The surface this antibody Fv covers is a mostly helical, highly charged patch on the MTTase N-terminal domain of tRNA-2-methylthio-N(6)-dimethylallyladenosine synthase from Ehrlichia chaffeensis. All structures and binding outcomes here are computational estimates, and none has been measured.

The target sequence: QGLYIKSYGCQMNVYDSLIMENIIKPLGFTVVNEPSEANIVILNTCHIREKASEKLYSELGKMRKIQETKDLTIVVAGCVAQAEGEQIFARAPFVDIVVGPQSIHTLPELIIKARR

The starting Fv: VH: QVQLTESGPGLVAPSQSLSITCTVSGFSLTRSSVHWVRQPPGKGLEWLVVIWSRGDTDYNSALKSRLSISKDNSKSQVFLKMNSLQTDDTAMYYCARGGTFDYWGQGTTLTVSS VL: DIELTQSPATLSVTPGDSVSLSCRASQSVENHLHWYQQKSHESPRLLIKYAKTLASGIPSRFSGSGSGTDFTLSINSVETEDFGMYFCQQDESNAYTFGGGTKLEIK

Folding the sequences together gives this model.
Amino acid sequence: QGLYIKSYGCQMNVYDSLIMENIIKPLGFTVVNEPSEANIVILNTCHIREKASEKLYSELGKMRKIQETKDLTIVVAGCVAQAEGEQIFARAPFVDIVVGPQSIHTLPELIIKARR
Amino acid sequence: QVQLTESGPGLVAPSQSLSITCTVSGFSLTRSSVHWVRQPPGKGLEWLVVIWSRGDTDYNSALKSRLSISKDNSKSQVFLKMNSLQTDDTAMYYCARGGTFDYWGQGTTLTVSS
Amino acid sequence: DIELTQSPATLSVTPGDSVSLSCRASQSVENHLHWYQQKSHESPRLLIKYAKTLASGIPSRFSGSGSGTDFTLSINSVETEDFGMYFCQQDESNAYTFGGGTKLEIK
């Protein structure tokens, strides 16, 4: 099963992405380079870039289309996830998990629950 | 087995409205989107509209003022309405299952002629 | 909207030839590019999804390549059943668009 992580812009997101890789791989996932090959997609967002929210929702629209062709769990992580919280679910109700930077280590549990 | 079937009026006069129905089987409208795509005789394919599994929609912007789409999940039916028909709306109208259009109906021909 | 330009418009070949059909996007669609075959009087049939992945039931003589803006559908050793129209389509955005098509015809 595939894991795809796309990070937006900043070097802090690279570190968080490595953490997420390491805690999710033991669940039986391998990193893939295309979201169309994944069973879990993580969009890891950062407030550094102008219009980061707009870019997030554009990328979520692409993931929604893939989610309709295969079993795909969609995760929004990072600072925008923390800042917007429930607004992400309101605008993109197909998103399965929203997790802030302080809660990254809960991802394995959240993934298991969402995929049940 | 997945199947989509279009049904429509066949012939409609200019300025009138089109209503066509896509009936699906083998999958649930609560889990998959359905699109409408048309093809004028001897021409290419034009995407019209999607209704997503949760009921929200996106439209071809050039046609948005004339199109509406709705569905009845319990009847497994998707409904396309197009207003103010003109002769250049004459085409084969297909419904297709969302994602990567892996299943298409056989199409229904609409002729707009006085 | 993202325009898809297919070339050539018509490709005349003899059965057994190998061919390549081109699709170019006006801006990057990443790998969100799909290929369809349409024979006379039939509905389109999905051949390739996500640029490179063969759809279910499609013979292995079909293959796809490319990413970003330049994409190719290849048919190794064309068979008589392969003649017809080929369309590319992108869904990188919610303004879904198709290319104008390439007609594959017998020489």
């Amino acid at each position: 099963q595939g894991l795809y992580i796309k990070s937006y812009g900043c070097q802090m997101n690279v570190y968080d992405s490595l953490i997420m890789e390491n805690i999710i791989k033991p669940l039986g996932f391998t990193v893939v380079n295309e979201p169309s090959e994944a069973n879990i997609v993580i969009l890891n967002t950062c407030h550094i870039r102008e219009k980061a929210s707009e870019k997030l929702y554009s990328e979520l629209g692409k993931m929604r289309k893939i989610q309709e062709t295969k079993d795909l769990t969609i995760v929004v992580a990072g600072c925008v996830a923390q800042a917007e919280g429930e607004q992400i679910f309101a605008r993109a109700p197909f998103v399965d998990i929203v997790v802030g930077p302080q809660s990254i280590h809960t991802l394995p549990e959240l993934i298991i629950k969402a995929r049940r | 087995q997945v199947q989509l079937t279009e049904s429509g009026p066949g012939l409609v006069a200019p300025s009138q409205s089109l209503s066509i129905t896509c009936t699906v089987s083998g999958f649930s409208l609560t889990r998959s989107s359905v699109h409408w795509v048309r093809q004028p005789p001897g021409k290419g394919l034009e995407w019209l509209v999607v209704i997503w599994s949760r009921g929200d929609t996106d439209y071809n912007s050039a046609l948005k003022s004339r199109l509406s789409i709705s569905k009845d999940n319990s009847k497994s039916q998707v409904f396309l309405k197009m207003n103010s028909l003109q002769t250049d709306d004459t085409a084969m109208y297909y419904c297709a299952r969302g994602g990567t259009f892996d299943y298409w109906g056989q199409g229904t021909t609409l002729t707009v002629s006085s | 909207d993202i325009e898809l330009t297919q070339s050539p418009a018509t490709l005349s070949v003899t059965p057994g030839d190998s061919v390549s059909l081109s699709c170019r996007a006006s801006q990057s669609v990443e790998n969100h590019l799909h290929w369809y075959q349409q024979k006379s009087h039939e509905s389109p049939r999905l051949l390739i999804k996500y640029a490179k992945t063969l759809a279910s039931g499609i013979p292995s003589r079909f293959s796809g390549s490319g990413s970003g803006t330049d994409f190719t559908l290849s048919i190794n050793s064309v068979e008589t059943e392969d003649f017809g129209m080929y369309f590319c389509q992108q869904d990188e955005s919610n303004a879904y668009t198709f290319g104008g098509g390439t007609k594959l015809e017998i020489k």

Numbering runs sequentially along each chain rather than by an antibody scheme. Binder residues carry VH or VL, and all others belong to the target.

At the start, VH Trp52 lies across Arg64, Lys65 and Glu68 on one target helix. VH Ser33 hydrogen-bonds to Glu68, VH Asp56 pairs with Arg64, and CDR-L3 gathers around Lys65. VL Glu30 and VL Glu92 form salt bridges with Lys62, while VL Tyr50 rests against Ser36 and Ile66. Each round mutates the parent, meaning the best design so far.

True or false: with VH G99K in CDR-H3, the Fv is predicted to bind about as well as the parent? False; the variant is predicted to bind worse. VH Gly99 only grazes Lys65, Glu68 and Thr69, and with lysine there the Fv cannot be placed reliably. A long side chain may find no room against this helix, even with an acidic residue nearby. The parent stays.

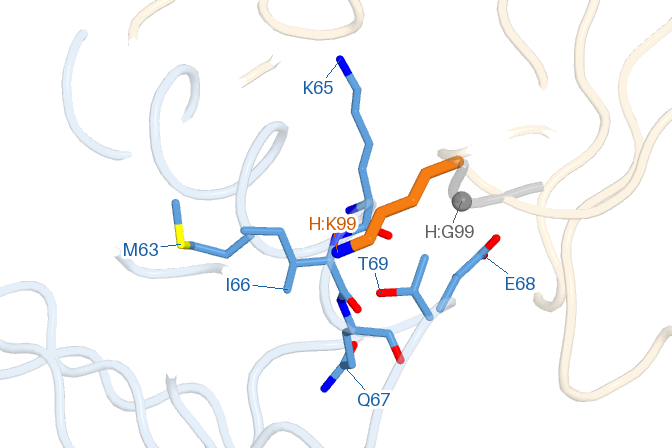
VH G99K laid onto the parent's pose near Lys65, Glu68 and Thr69, with the old side chain gray, the new one orange and target residues blue. Dashes in these pictures mark polar contacts in a single prediction; some don't hold up in repeat predictions, and the text doesn't count them.

Is VL D91S, in CDR-L3, predicted to strengthen or weaken binding? It is predicted to weaken it. VL Asp91 sits against Lys65 and makes a backbone hydrogen bond with it, whereas the serine variant has no dependable pose. Serine keeps the same backbone, so the aspartate side chain probably contributes charge complementarity or helps shape the loop. The mutation is dropped.

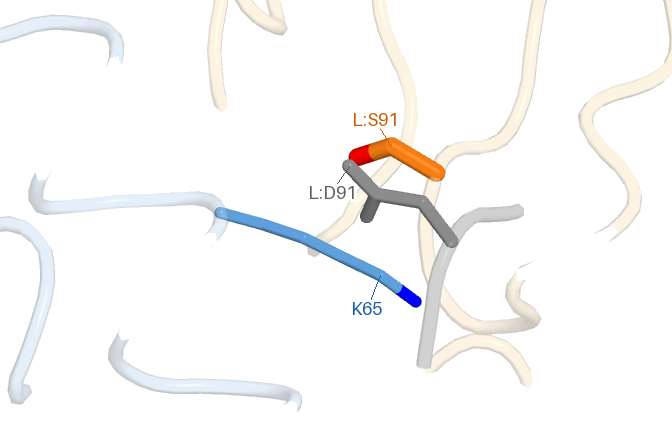
VL D91S beside Lys65.

Does VH R54G, in CDR-H2, count as a gain-of-affinity mutation? Yes, predicted affinity improves greatly. VH Arg54 only brushes Arg64 and Pro93, and the glycine makes no consistent contact. Elsewhere, VH Gly99 gains a backbone hydrogen bond to Glu68. Removing a positive charge near Arg64 plausibly relieves repulsion and lets the heavy chain settle. This variant becomes the parent.

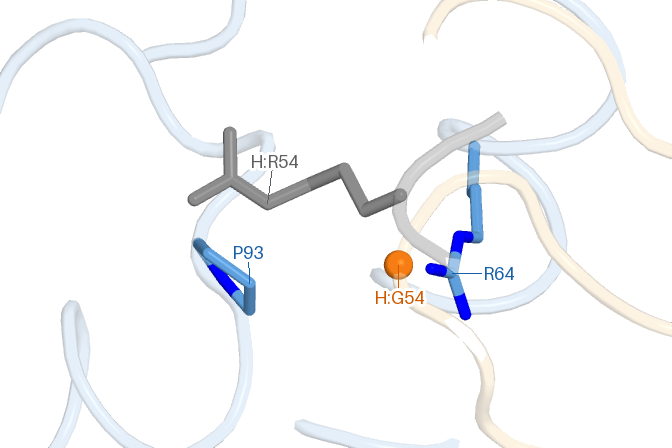
VH R54G with Arg64 and Pro93.

Does VH G98L, in CDR-H3, reduce predicted binding? Yes, sharply. Leucine presses against Glu68, which the glycine scarcely reaches. However, the VH Gly99 hydrogen bond to Glu68 disappears, as does the contact between VL Tyr96 and Lys65. The added bulk seems to disturb the fit around it, so the new contact comes at the expense of better ones. VH Gly98 is kept.

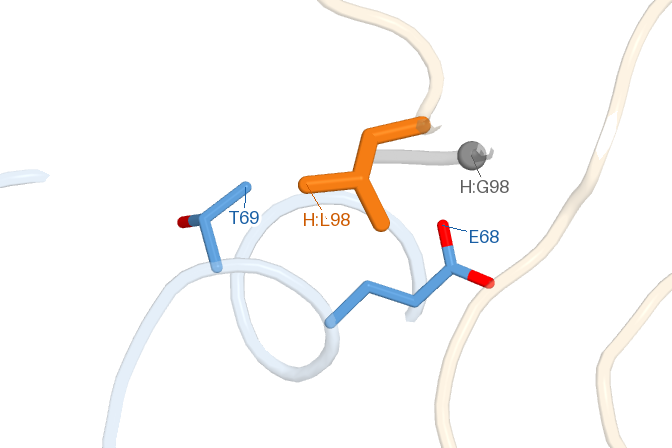
VH G98L next to Glu68 and Thr69.

Would VH W52Y in CDR-H2, together with VL Y50T in CDR-L2, hurt how the Fv sticks to the target? Yes, the pair is predicted to hurt badly. In the parent, VH Trp52 spans Arg64, Lys65 and Glu68, and VL Tyr50 covers Ser36 and Ile66. Both replacements are smaller, and no trustworthy complex emerges. Lost aromatic surface is a likely cause, though this round cannot divide the blame. Neither mutation is kept.

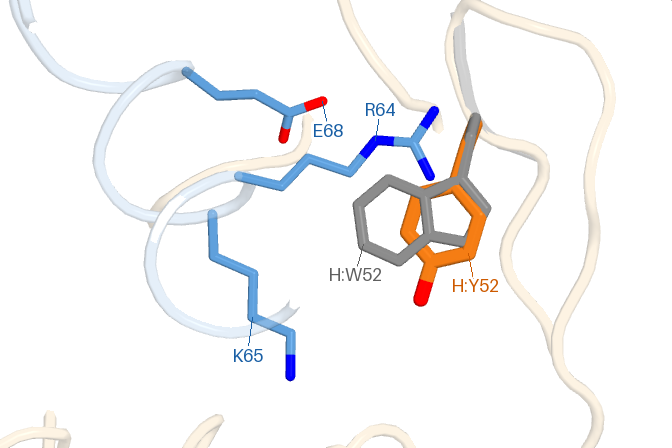
VH W52Y laid onto the parent's pose, with Arg64, Lys65 and Glu68.

The VH S32K variant, altered in CDR-H1, is predicted to bind about as well as the parent: true or false? False; it is predicted to bind better. VH Ser32 makes only glancing contact with Glu68, while the lysine hydrogen-bonds to that residue's backbone. Its length and positive charge may suit the exposed carbonyls toward the end of the helix, although no salt bridge appears. The mutation is carried forward.

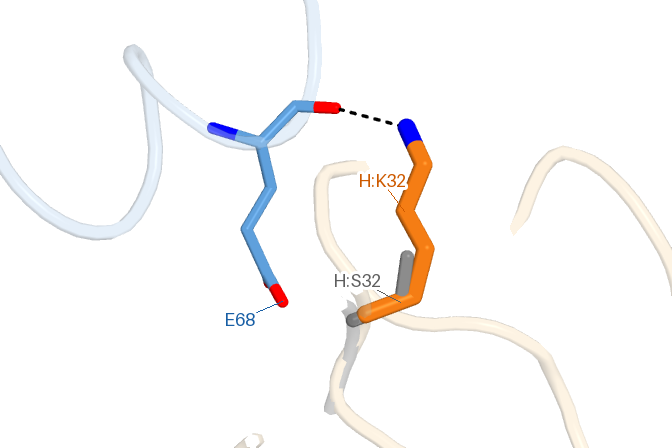
VH S32K beside Glu68.

Should VH S33F, also in CDR-H1, strengthen or weaken binding? It is predicted to weaken it greatly. VH Ser33 holds Glu68 through both side-chain and backbone hydrogen bonding, and with phenylalanine the binding mode becomes uncertain. The ring has no hydroxyl to offer and probably crowds a spot suited to a small polar residue. The parent is unchanged.

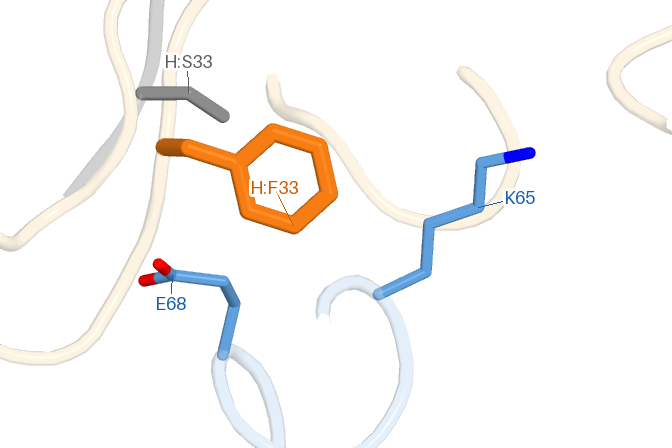
VH S33F with Lys65 and Glu68.

Is VH G54Y in CDR-H2, combined with VL N31R in CDR-L1, a gain in affinity? Yes, predicted affinity improves. VH Gly54 hardly reaches Arg64, but tyrosine lies against Pro93 and Phe94 in a target loop and hydrogen-bonds to the Pro93 backbone. VL Asn31, which hydrogen-bonds to Ser36 in this parent, gives way to an arginine that leans on Glu34 and forms a salt bridge with Glu37. An uncharged ring suits the nonpolar loop and a positive charge suits the acidic patch, but their shares of the gain cannot be separated here. Both enter the new parent.

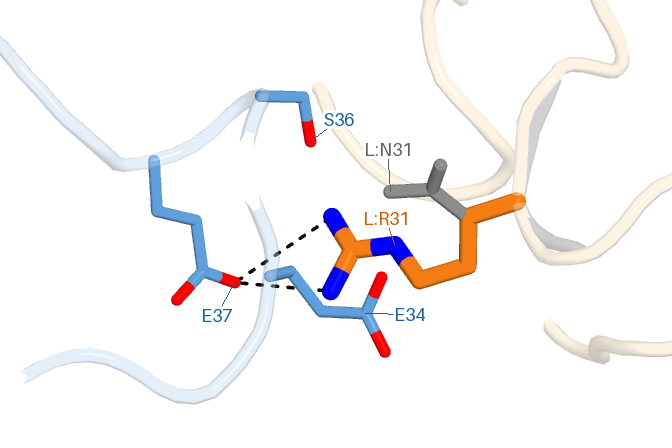
VL N31R with Glu34, Ser36 and Glu37.

Do VH R31F in CDR-H1 and VH Y54F in CDR-H2 together reduce predicted binding? Yes, by a wide margin. VH Arg31 has only a faint contact with Glu68, while VH Tyr54 engages Pro93 and Phe94. The double mutant yields no reliable pose. Losing the tyrosine hydroxyl could cost the hydrogen bond to Pro93, but losing a positive charge near Glu68 could matter too. Both mutations are discarded.

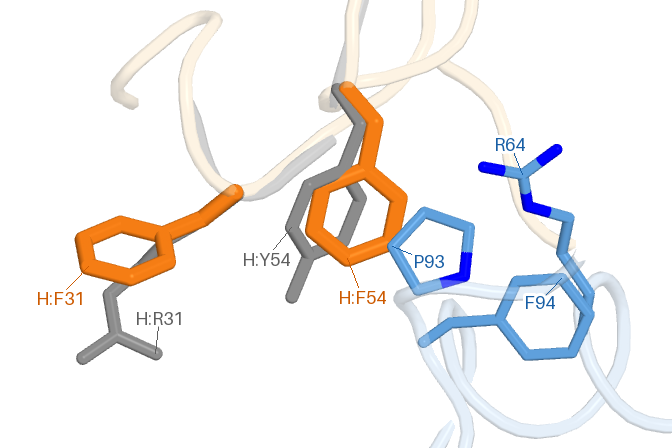
VH Y54F and VH R31F laid onto the parent's pose, with Arg64, Pro93 and Phe94.

Would VH D56W, in CDR-H2, hurt binding? Yes, it is predicted to hurt a great deal. VH Asp56 forms a salt bridge with Arg64, and the tryptophan variant cannot be positioned with any certainty. Tryptophan can stack against arginine, but here that possibility apparently fails to make up for the lost charge and extra bulk. The aspartate stays.

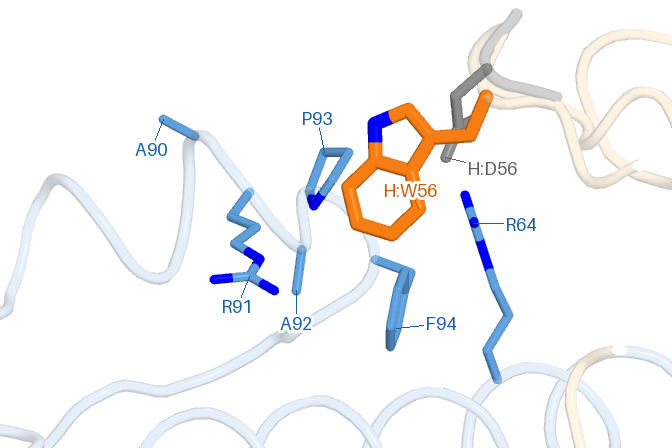
VH D56W laid onto the parent's pose, near Arg64, Pro93 and Phe94.

True or false: VL Y50A, in CDR-L2, leaves predicted binding about the same? False; the variant is predicted to bind far worse. Alanine loses the tyrosine's hold on Ser36 and Ile66, and distant contacts change too. VH Tyr54 no longer hydrogen-bonds to Pro93, and VH Thr100 leaves Thr69. In exchange, VH Asp56 meets Pro93, VH Asp58 pairs with Arg64, and VL Glu30 escapes the like charge of Glu59, but these do not compensate. The ring may brace the whole Fv in position, and the parent retains it.

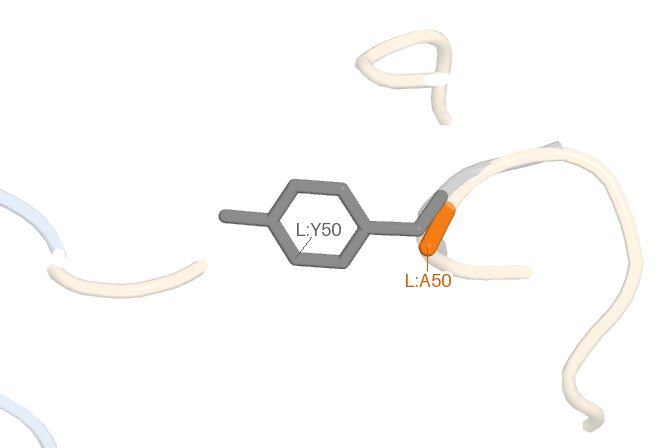
VL Y50A, with the parent laid onto the variant's pose and no target residue close enough to be drawn.

Is VH G99W, in CDR-H3, expected to strengthen or weaken binding? It is expected to weaken it severely. VH Gly99 makes a backbone hydrogen bond to Glu68 in this parent, and tryptophan leaves the complex without a convincing arrangement. As with lysine earlier, a large side chain probably prevents the loop from approaching the helix. The mutation is dropped.

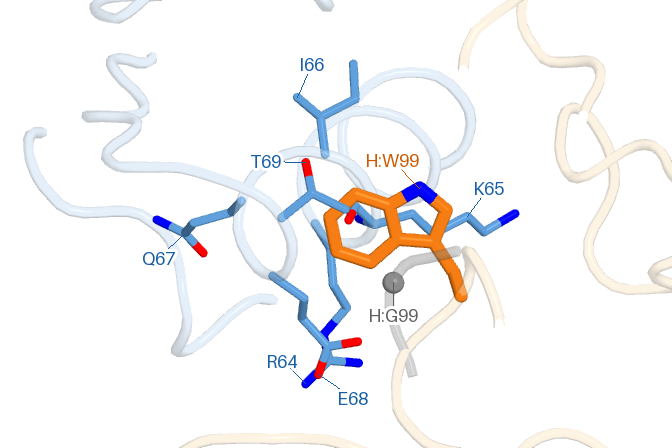
VH G99W laid onto the parent's pose, against the stretch from Arg64 to Thr69.

Does pairing VH D56G in CDR-H2 with VH G99A in CDR-H3 bring a gain in affinity? No, predicted affinity falls steeply. The parent uses these positions for the salt bridge to Arg64 and the backbone hydrogen bond to Glu68, and the variant has no dependable pose. The missing carboxylate could explain the result alone, so it does not establish whether VH position 99 tolerates a methyl group. Neither mutation goes forward.

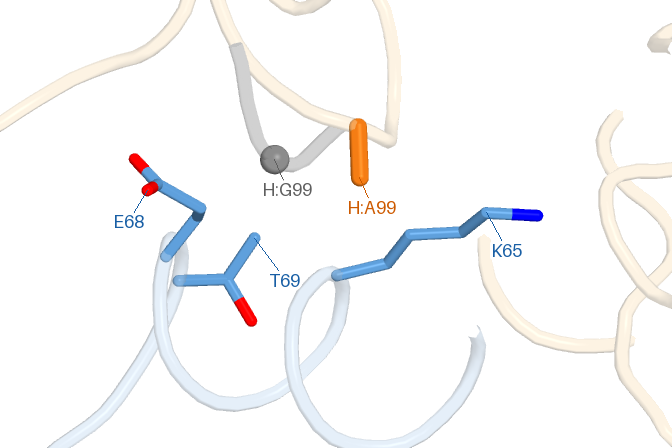
VH G99A with Lys65, Glu68 and Thr69.

Does VH Y54A, in CDR-H2, reduce predicted binding? Yes, it does. Alanine merely skims Arg64 and Pro93, giving up the tyrosine's hydrogen bond and its fit against Pro93 and Phe94. This single mutation suggests that the tyrosine contributes in its own right, though it leaves the value of VL Arg31 unresolved. VH Tyr54 stays.

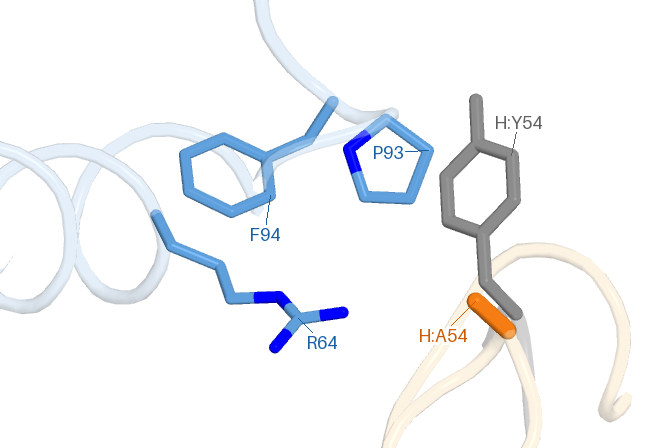
VH Y54A with Arg64, Pro93 and Phe94.

Would VH G98S in CDR-H3, along with VL Y96K in CDR-L3, hurt binding? Yes, they are predicted to hurt considerably. VH Gly98 is only just in contact with Glu68, and VL Tyr96 lies against Lys65; the variant cannot be placed reliably. Lysine would put like charge beside Lys65, and serine might crowd CDR-H3, so either or both could be responsible. The parent stands.

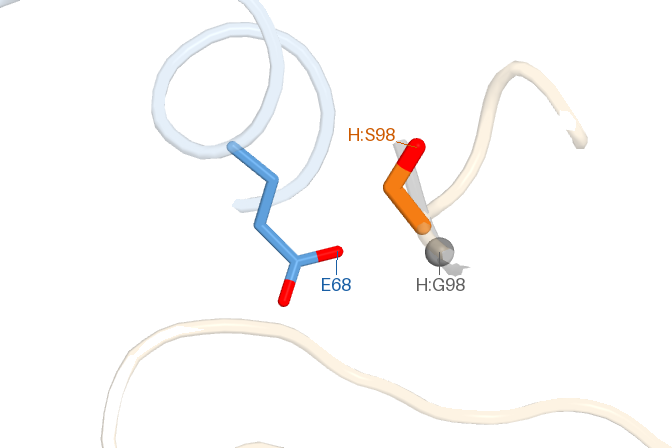
VH G98S laid onto the parent's pose, beside Glu68.

With VL Y50I in CDR-L2, the Fv is predicted to bind about as well as the parent: true or false? False; it is predicted to bind far worse. Isoleucine does not maintain the tyrosine's contact with Ser36 and Ile66. As with alanine, the VH Tyr54 hydrogen bond and the VH Thr100 contact vanish, while VH Asp58 finds Arg64 and VL Glu30 moves away from Glu59. Hydrophobicity alone seems insufficient without the reach and flat face of the ring. The mutation is not kept.

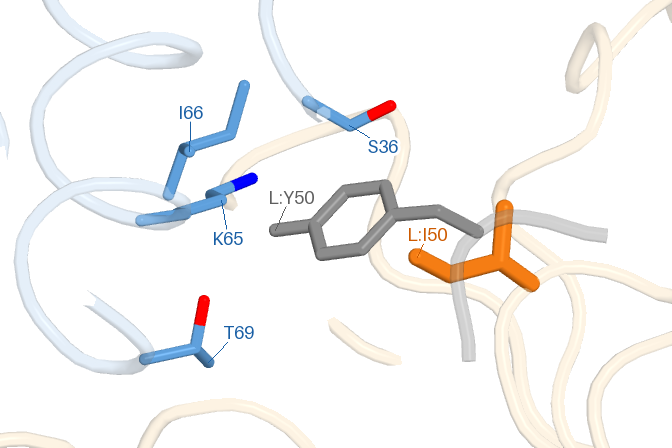
VL Y50I with Ser36, Lys65, Ile66 and Thr69.

The best design overall carries VH S32K, VH R54Y (reached by way of glycine) and VL N31R. It has a confidently modelled interface and is predicted to bind far better than the starting Fv.

Its sequence: VH: QVQLTESGPGLVAPSQSLSITCTVSGFSLTRKSVHWVRQPPGKGLEWLVVIWSYGDTDYNSALKSRLSISKDNSKSQVFLKMNSLQTDDTAMYYCARGGTFDYWGQGTTLTVSS VL: DIELTQSPATLSVTPGDSVSLSCRASQSVERHLHWYQQKSHESPRLLIKYAKTLASGIPSRFSGSGSGTDFTLSINSVETEDFGMYFCQQDESNAYTFGGGTKLEIK

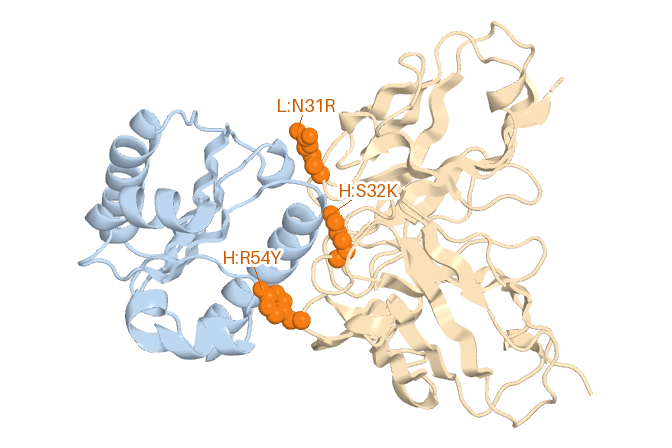
The whole final complex, with the target pale blue, the binder pale orange and the side chains that differ from the start as orange spheres.

For this target, the predictions favor a close fit around the helix bearing Lys62, Arg64, Lys65 and Glu68. Its basic residues are met by acidic partners: VH Asp56 at Arg64, VL Asp91 at Lys65, and VL Glu30 and VL Glu92 at Lys62. Glu68 is best served by hydrogen bonds from a small VH Ser33, a long VH Lys32 and the backbone of VH Gly99.

Aromatic rings supply the broad contacts, with VL Tyr50 on Ser36 and Ile66 and VH Tyr54 on Pro93 and Phe94. VH Trp52 and VL Tyr96 on the central helix, and VL Arg31 at the acidic patch, also look well matched, though none is tested alone. The predictions argue against bulk at VH positions 33, 98 and 99, arginine at VH position 54, giving up the aspartates at VH position 56 and VL position 91, and trading VL Tyr50 for a smaller aliphatic side chain.